# A nanobody against NIF3, mutant by mutant

The target was NGG1p interacting factor NIF3: MYKLTFYVPETHLENVKNALFAKGAGKVGKYDCCAWQTLGTGQYRPLSGSQPHLGSEGQIETVKEYLVEMVCDDKYLKAVLEELLQVHPYETPAYAAWKIEHHGK

The starting nanobody, numbered sequentially along its chain, was: DVQLVESGGGLVQPGGSLRLSCAASGFTSGINRMGWFRQAPGKEREFIGSINSESGRTFYAVSEKGRFTISRDNSKNTLYLQMNSLRPEDTAVYYCAAAIKGHPGGFVYWGQGTLVTVSS

Computed backbone of the complex, before any changes:
Amino acid sequence: MYKLTFYVPETHLENVKNALFAKGAGKVGKYDCCAWQTLGTGQYRPLSGSQPHLGSEGQIETVKEYLVEMVCDDKYLKAVLEELLQVHPYETPAYAAWKIEHHGK
Amino acid sequence: DVQLVESGGGLVQPGGSLRLSCAASGFTSGINRMGWFRQAPGKEREFIGSINSESGRTFYAVSEKGRFTISRDNSKNTLYLQMNSLRPEDTAVYYCAAAIKGHPGGFVYWGQGTLVTVSS
């Protein structure tokens, strides 16, 4: 079983979650659509050669975005990650998936 | 430079249809995806749907099932929004937006918007 986290702006929060649920993410026992989310502040600093509309080169930029966390069975992971890349508003969204211990049956 | 220009807005009666267009120009990098948003008076900007430029795959907000269709004419670099069965609640300024390939961030290019009024 995998833990999946990703960051998404509010405009896409519910739509992206629902797209991943439809691919099998967030299934826990007899429940589906299982997720946790929190509003937070992301940050980055554009480096040399950045485009002007990304903010100022060398300055920390901040964005309000949601961190979303859900579990995903091994058999769904590939389809879920492919869907995330298709529906996320960013070409290269920040996300991670890592294997977790699932206690007993 | 980079430009997105919406057109096709106007006054339409409830139950009517309207097609919006968005002409894109000045993109030296390829376009990764294009989308439609709207903003009703006193409300936040709302995602309607998008199209991935490479795959042609469309993705719609859950709330916009079956009434709105997004399409793109690649030969003219033009995005369309077909709106059917319009309701007074669809009254808003409609915005076209684009994301550039290889560029961090999502929809960072925006048009000026076109007003759609649904009223008898």

All structures and outcomes here were computed, so each change in binding is a prediction rather than a measurement.

## CDR2, CDR3 and the target helices

The first mutant made the substitution F59A in the starting nanobody, which served as the template, meaning the best design so far. F59, in CDR2, lay against the target's helical residues N15, A19 and V87. The substitution was predicted to be deleterious, and the nanobody could no longer be placed on the target with confidence. Alanine keeps only a methyl group, probably too little to cover the surface under the ring.

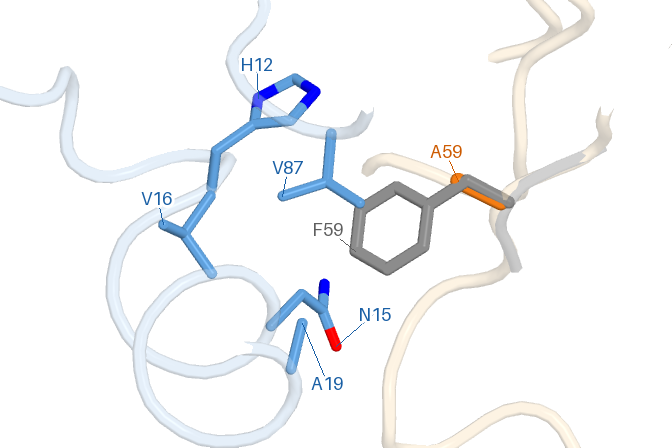
F59A overlaid on the template's pose near target N15, A19 and V87, with the old side chain gray, the new one orange and target residues blue. Each close-up shows one of several predicted models, with close polar atoms joined by dashes; some don't hold up in repeat predictions, and the text doesn't count them.

N52Q/G106V enlarged two binder residues with only marginal contacts, N52 to target Q86 and G106, in CDR3, to target P89 and Y90. The pair was predicted to be deleterious. No reliable pose emerged to explain why. Valine may have restricted a backbone that needed glycine's freedom, but the longer glutamine could equally have been responsible.

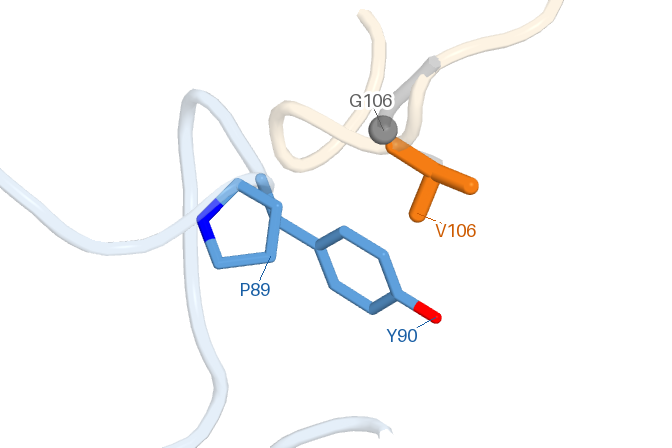
G106V overlaid on the template's pose, beside target P89 and Y90.

I100H placed a polar ring in CDR3, where isoleucine had only grazed target E91. The predicted effect was deleterious, and the binding pose became uncertain. So faint an original contact did not explain the loss.

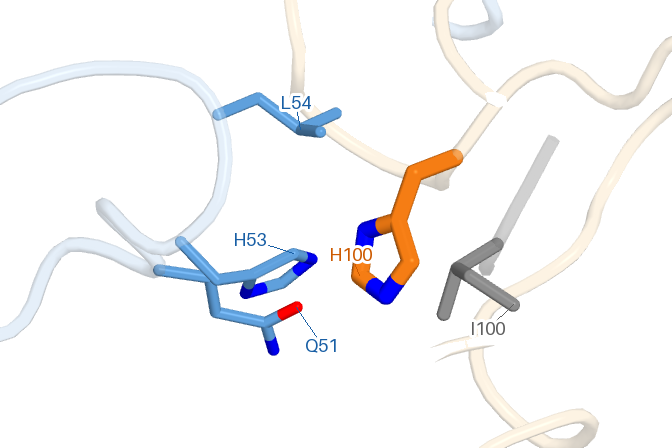
I100H with target Q51, H53 and L54.

F59N/K101Y replaced the ring over target N15, A19 and V87 with an amide, and a CDR3 lysine at the fringe of target E91 with tyrosine. This mutant was predicted to be deleterious and gave no dependable complex. Lost nonpolar packing would fit the F59A result, although K101Y was not tested separately.

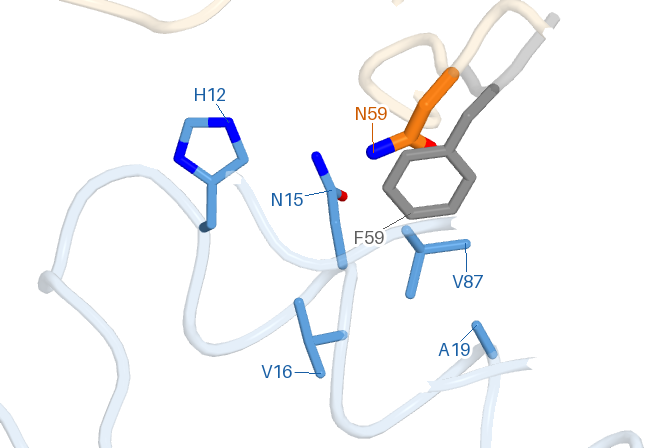
F59N among target N15, V16, A19 and V87.

## CDR1, CDR2 and the target stretch from E83 to E91

N32F put an aromatic ring in CDR1, where asparagine had rested against target E91. It was predicted to be beneficial and became the template. F32 kept the E91 contact and also reached target Y90, while framework V62 gained packing against target N15. The larger, nonpolar side chain probably helped by burying more of this target loop.

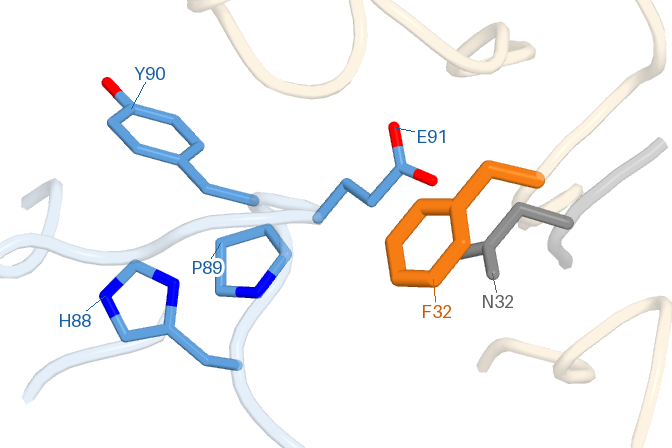
N32F beside target H88, P89, Y90 and E91.

F32Y/R33D/F59R altered the new ring on target Y90 and E91, the arginine hydrogen-bonded to the backbone of target Q86 and H88, and the ring over the target helices. The combination was predicted to be strongly deleterious, with no trustworthy pose. Aspartate cannot donate hydrogen bonds to backbone carbonyls as arginine does, and F59R put a charge where the target was largely nonpolar. Either could have hurt, and the effect of F32Y remained unknown.

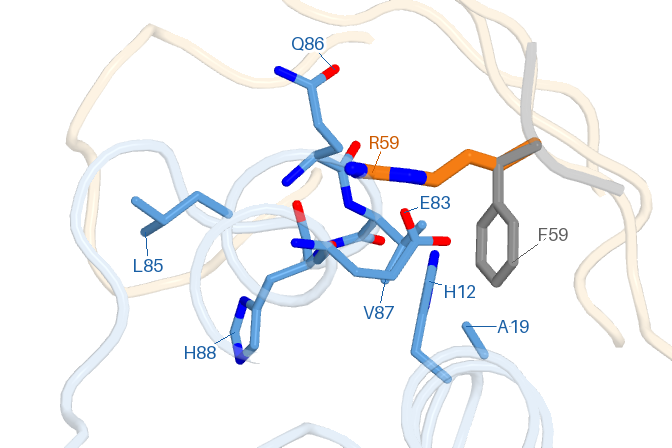
F59R overlaid on the template's pose, near target A19, E83, Q86 and V87.

R33L/Y109L substituted leucine for the arginine bonded to target Q86 and H88 and for a CDR3 tyrosine lying on target L54. These substitutions were predicted to be deleterious, and the nanobody's placement was unresolved. A leucine side chain makes no hydrogen bonds, a plausible cost at position 33, though losing the tyrosine may also have mattered.

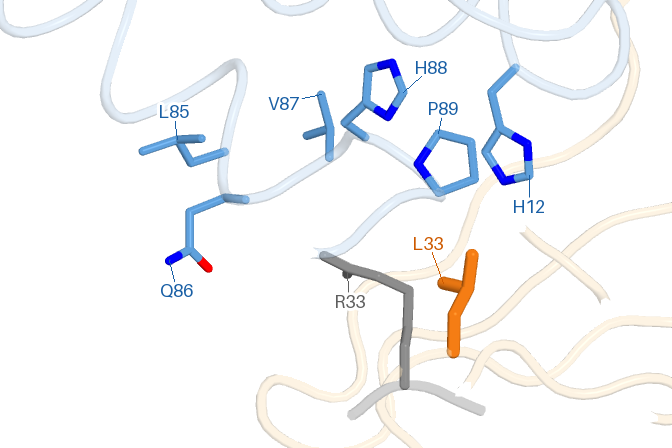
R33L facing target Q86, V87, H88 and P89.

R33K/R57Y/G105P changed all three CDRs. In the template, R33 bonded to the backbone of target Q86 and H88, R57 formed a salt bridge with target E83, and G105 just brushed target Y90. The mutant was predicted to be strongly beneficial, and all three substitutions joined the template.

K33 preserved the backbone bonds, Y57 gave up the salt bridge and leaned on target Q86, and P105 settled against target Y90. Binder I100 also gained contact with target H53, while framework F47 and V62 lost some packing. Proline may have both stiffened CDR3 and offered a nonpolar face to the target's tyrosine, but this mutant could not apportion the gain.

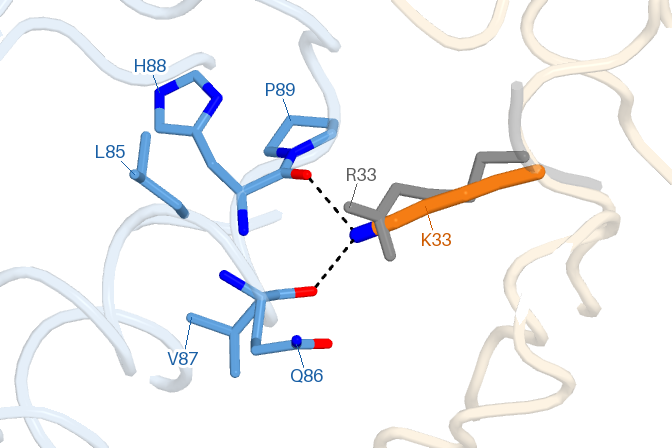
R33K beside target Q86, V87 and H88.

K33T/F59Q shortened the lysine that reached target Q86 and H88 and put an amide in place of the ring on target N15, A19 and V87. The predicted effect was strongly deleterious, leaving no convincing bound arrangement. Threonine was probably too short to replace lysine, and glutamine a poor match for the nonpolar patch.

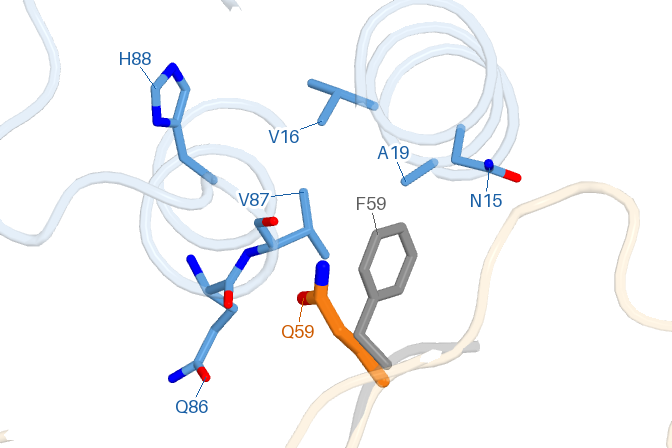
F59Q overlaid on the template's pose, near target N15, A19 and V87.

In S29L/K33S/F107H, the replaced residues were S29, hydrogen-bonded to and resting on target H53; K33, bonded to target Q86 and H88; and F107, seated on target H12 and P89. Together the substitutions were predicted to be strongly deleterious, and the nanobody shifted. L29 had no stable partner, S33 bonded to the backbone of target P89, and H107 moved to target L54. Framework V62 also lost its backbone bond to target N15. Removing several anchors at once probably let the interface slip.

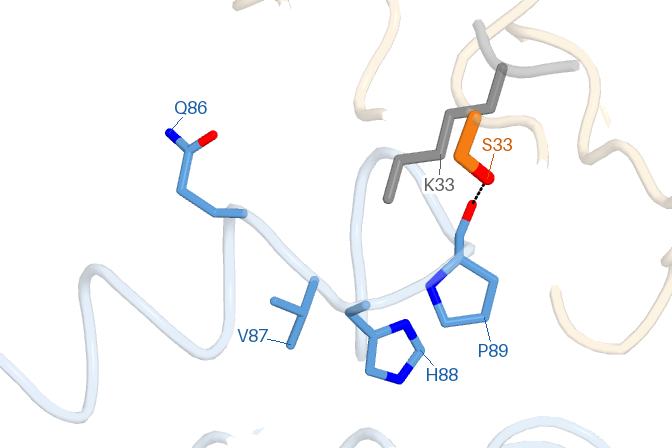
K33S with target Q86, H88 and P89.

## CDR3 and the surface around target H53

I100Y/H103Y introduced two tyrosines into CDR3. I100 had lain against target H53, while H103 touched target P52 and shared a backbone-to-backbone hydrogen bond with H53. The pair was predicted to be beneficial and was carried into the template.

Y100 stayed on H53, and Y103 reached target Y44 while adding backbone hydrogen bonding to H53. Binder P104 and Y109 also gained bonds to H53, and Y109 met target L54. The larger rings may have seated the whole loop more closely, allowing unchanged neighbours to contribute more.

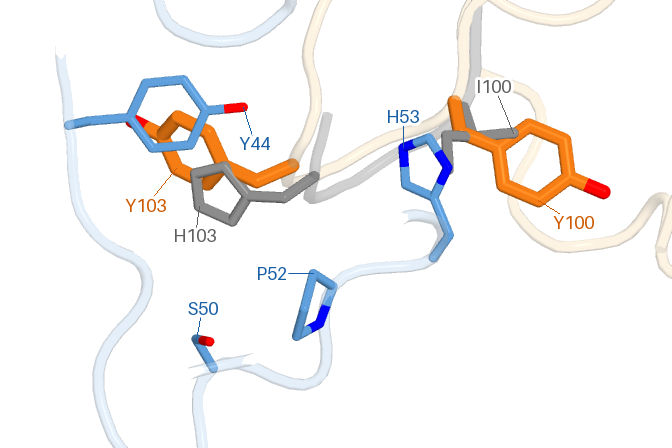
I100Y/H103Y with target Y44, P52 and H53.

Y103F removed only the hydroxyl from the residue that rested on target Y44 and bonded through its backbone to target H53. It was predicted to be neutral, so the template kept tyrosine. F103 made the same contacts, suggesting that the ring mattered and the hydroxyl added little.

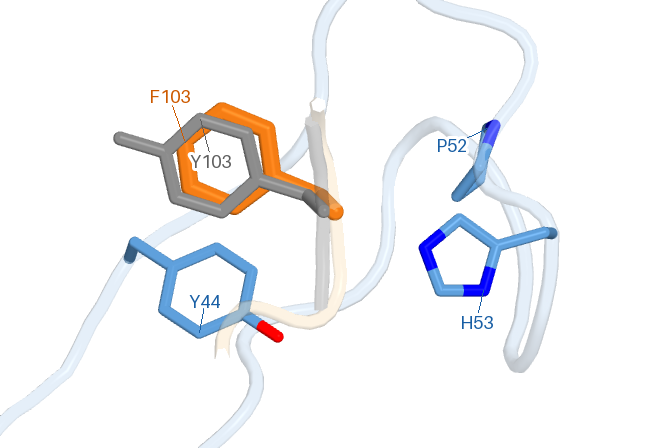
Y103F beside target Y44, P52 and H53.

F32N/G102S/Y109A removed the ring on target Y90 and E91, enlarged a glycine that skimmed target H53 and E91, and truncated the tyrosine that bonded to H53 and covered both it and target L54. A strongly deleterious effect was predicted, and the complex could not be modelled reliably. Undoing N32F probably contributed, and alanine could hardly have reproduced the tyrosine's contacts.

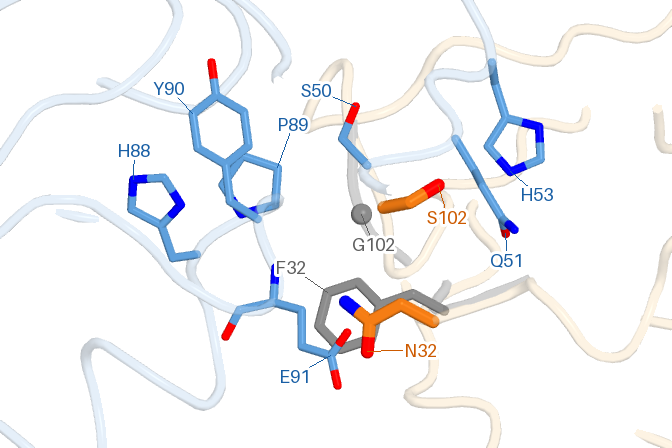
F32N/G102S with target H53, Y90 and E91.

P104W put tryptophan in place of a proline that nestled against target H53 and L54, its backbone bonded to H53. This substitution was predicted to be deleterious. W104 reached target Y44, V63 and Y90, and binder G102 gained backbone bonds to target E91 and T92. However, binder Y103 lost both its Y44 packing and its H53 bonds. The bulky ring apparently rearranged the loop, displacing contacts worth more than those it made.

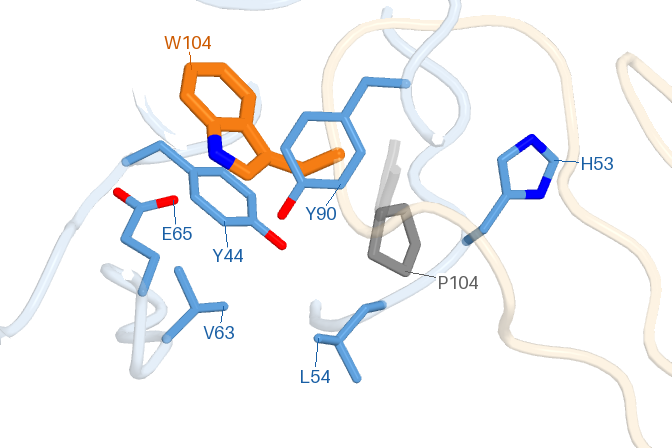
P104W among target Y44, H53, L54, V63 and Y90.

Y103H/P105G restored two starting residues, removing the tyrosine at target Y44 and H53 and the proline on target Y90. The reversion was predicted to be deleterious. H103 lay against target Q51 instead, and G105 scarcely reached Y90. Binder Y100 and K101 lost their packing on target H53 and E91, respectively. New contacts from binder Y57 and G102 seemingly did not offset a less well seated CDR3.

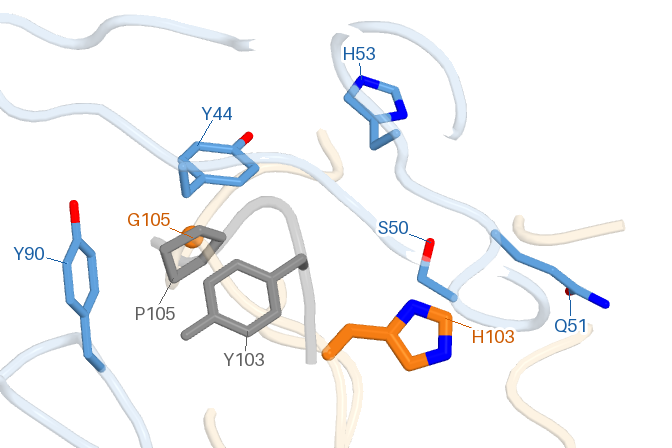
Y103H/P105G with target Y44, Q51, H53 and Y90.

## The three CDRs across the target's loops and helices

F32N/Y103H reverted the residue on target Y90 and E91 together with the one at target Y44 and H53. It was predicted to be strongly deleterious. N32 retained only E91, H103 bonded to the backbone of target T92, and binder P104 and Y109 lost hydrogen bonds to H53. Although binder Y57 and G102 gained bonds, weakening CDR1 and CDR3 together probably explained the size of the loss.

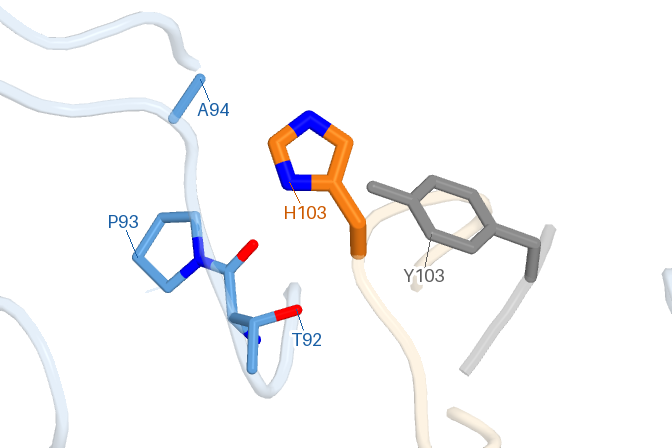
Y103H near target T92, P93 and A94, with the template overlaid on the mutant's pose.

P105M exchanged the proline on target Y90 for a long, flexible side chain. The change was predicted to be deleterious. M105 turned to target H53, and binder Y103 lost its packing on target Y44 and its backbone-to-backbone bond with H53. Neither methionine nor glycine sat on Y90 as proline did, suggesting that the position favored a compact, rigid ring over nonpolar bulk alone.

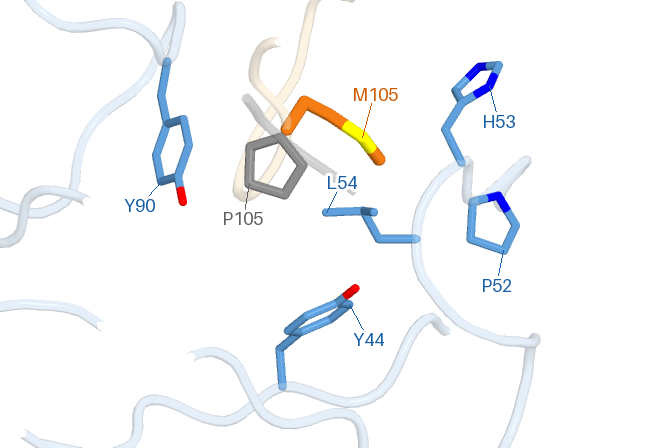
P105M with target Y44, H53 and Y90.

F59L/Y100L/G102E replaced the ring on target N15, A19 and V87, the ring on target H53, and the glycine lightly touching target H53 and E91. The three were predicted to be strongly deleterious. L59 held only V87, L100 stayed on H53, and E102 made just glancing contact with target Q51 and H53. Binder Y103 and P104 lost hydrogen bonds to H53. Leucine seemed unable to span the helical patch, while either CDR3 substitution could have disturbed the loop.

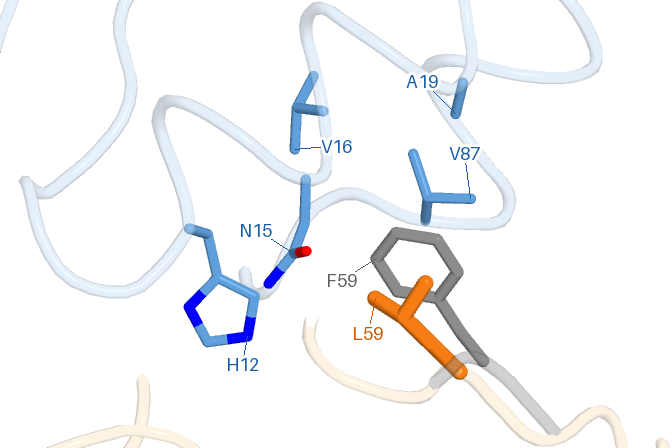
F59L among target N15, A19 and V87.

K33R/K101N/Y103H changed the lysine bonded to target Q86 and H88, the lysine lying along target E91, and the tyrosine at target Y44 and H53. This mutant was predicted to be strongly deleterious and yielded no credible pose. Every mutant containing Y103H had fared worse, so it was a likely contributor, but it was never tested alone. Restoring arginine or removing a positive charge beside E91 may have added to the cost.

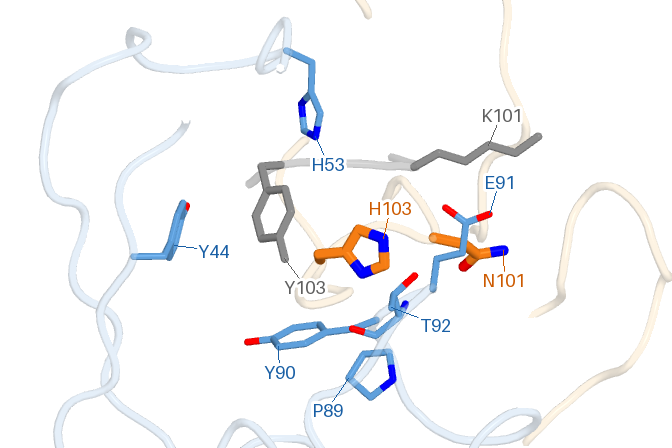
K101N/Y103H overlaid on the template's pose, near target Y44, H53, Y90 and E91.

## The whole interface

The best design was the template carrying N32F/R33K/R57Y/I100Y/H103Y/G105P. Relative to the start, this set was predicted to be strongly beneficial, and its interface was modelled with confidence.

Its sequence was: DVQLVESGGGLVQPGGSLRLSCAASGFTSGIFKMGWFRQAPGKEREFIGSINSESGYTFYAVSEKGRFTISRDNSKNTLYLQMNSLRPEDTAVYYCAAAYKGYPPGFVYWGQGTLVTVSS

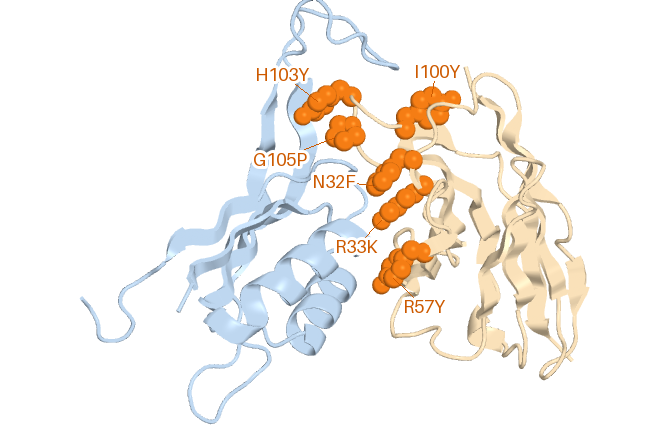
The final complex, with the target pale blue, the binder pale orange and side chains that differ from the start as orange spheres.

The predictions favored aromatic side chains spread across the site. Single substitutions supported phenylalanine at binder position 59, spanning target N15, A19 and V87, and at 32, covering target Y90 and E91. Position 33 appeared to need a long, positively charged hydrogen-bond donor for the backbone of target Q86 and H88. The best design used lysine there and tyrosine at 57, although neither substitution was isolated. Framework F37 and F47 covered target T11 and H12 but were never varied.

In CDR3, the predictions favored a loop held against target H53 and L54, with tyrosine or phenylalanine at 103 reaching target Y44 and prolines at 104 and 105. Binder Y100, F107 and Y109 completed the packing, with support only from combined substitutions. The changes to avoid, by these predictions, were small or polar residues at 59, short or acidic ones at 33, and bulky or flexible replacements for the prolines, which made new contacts but cost Y103 its own.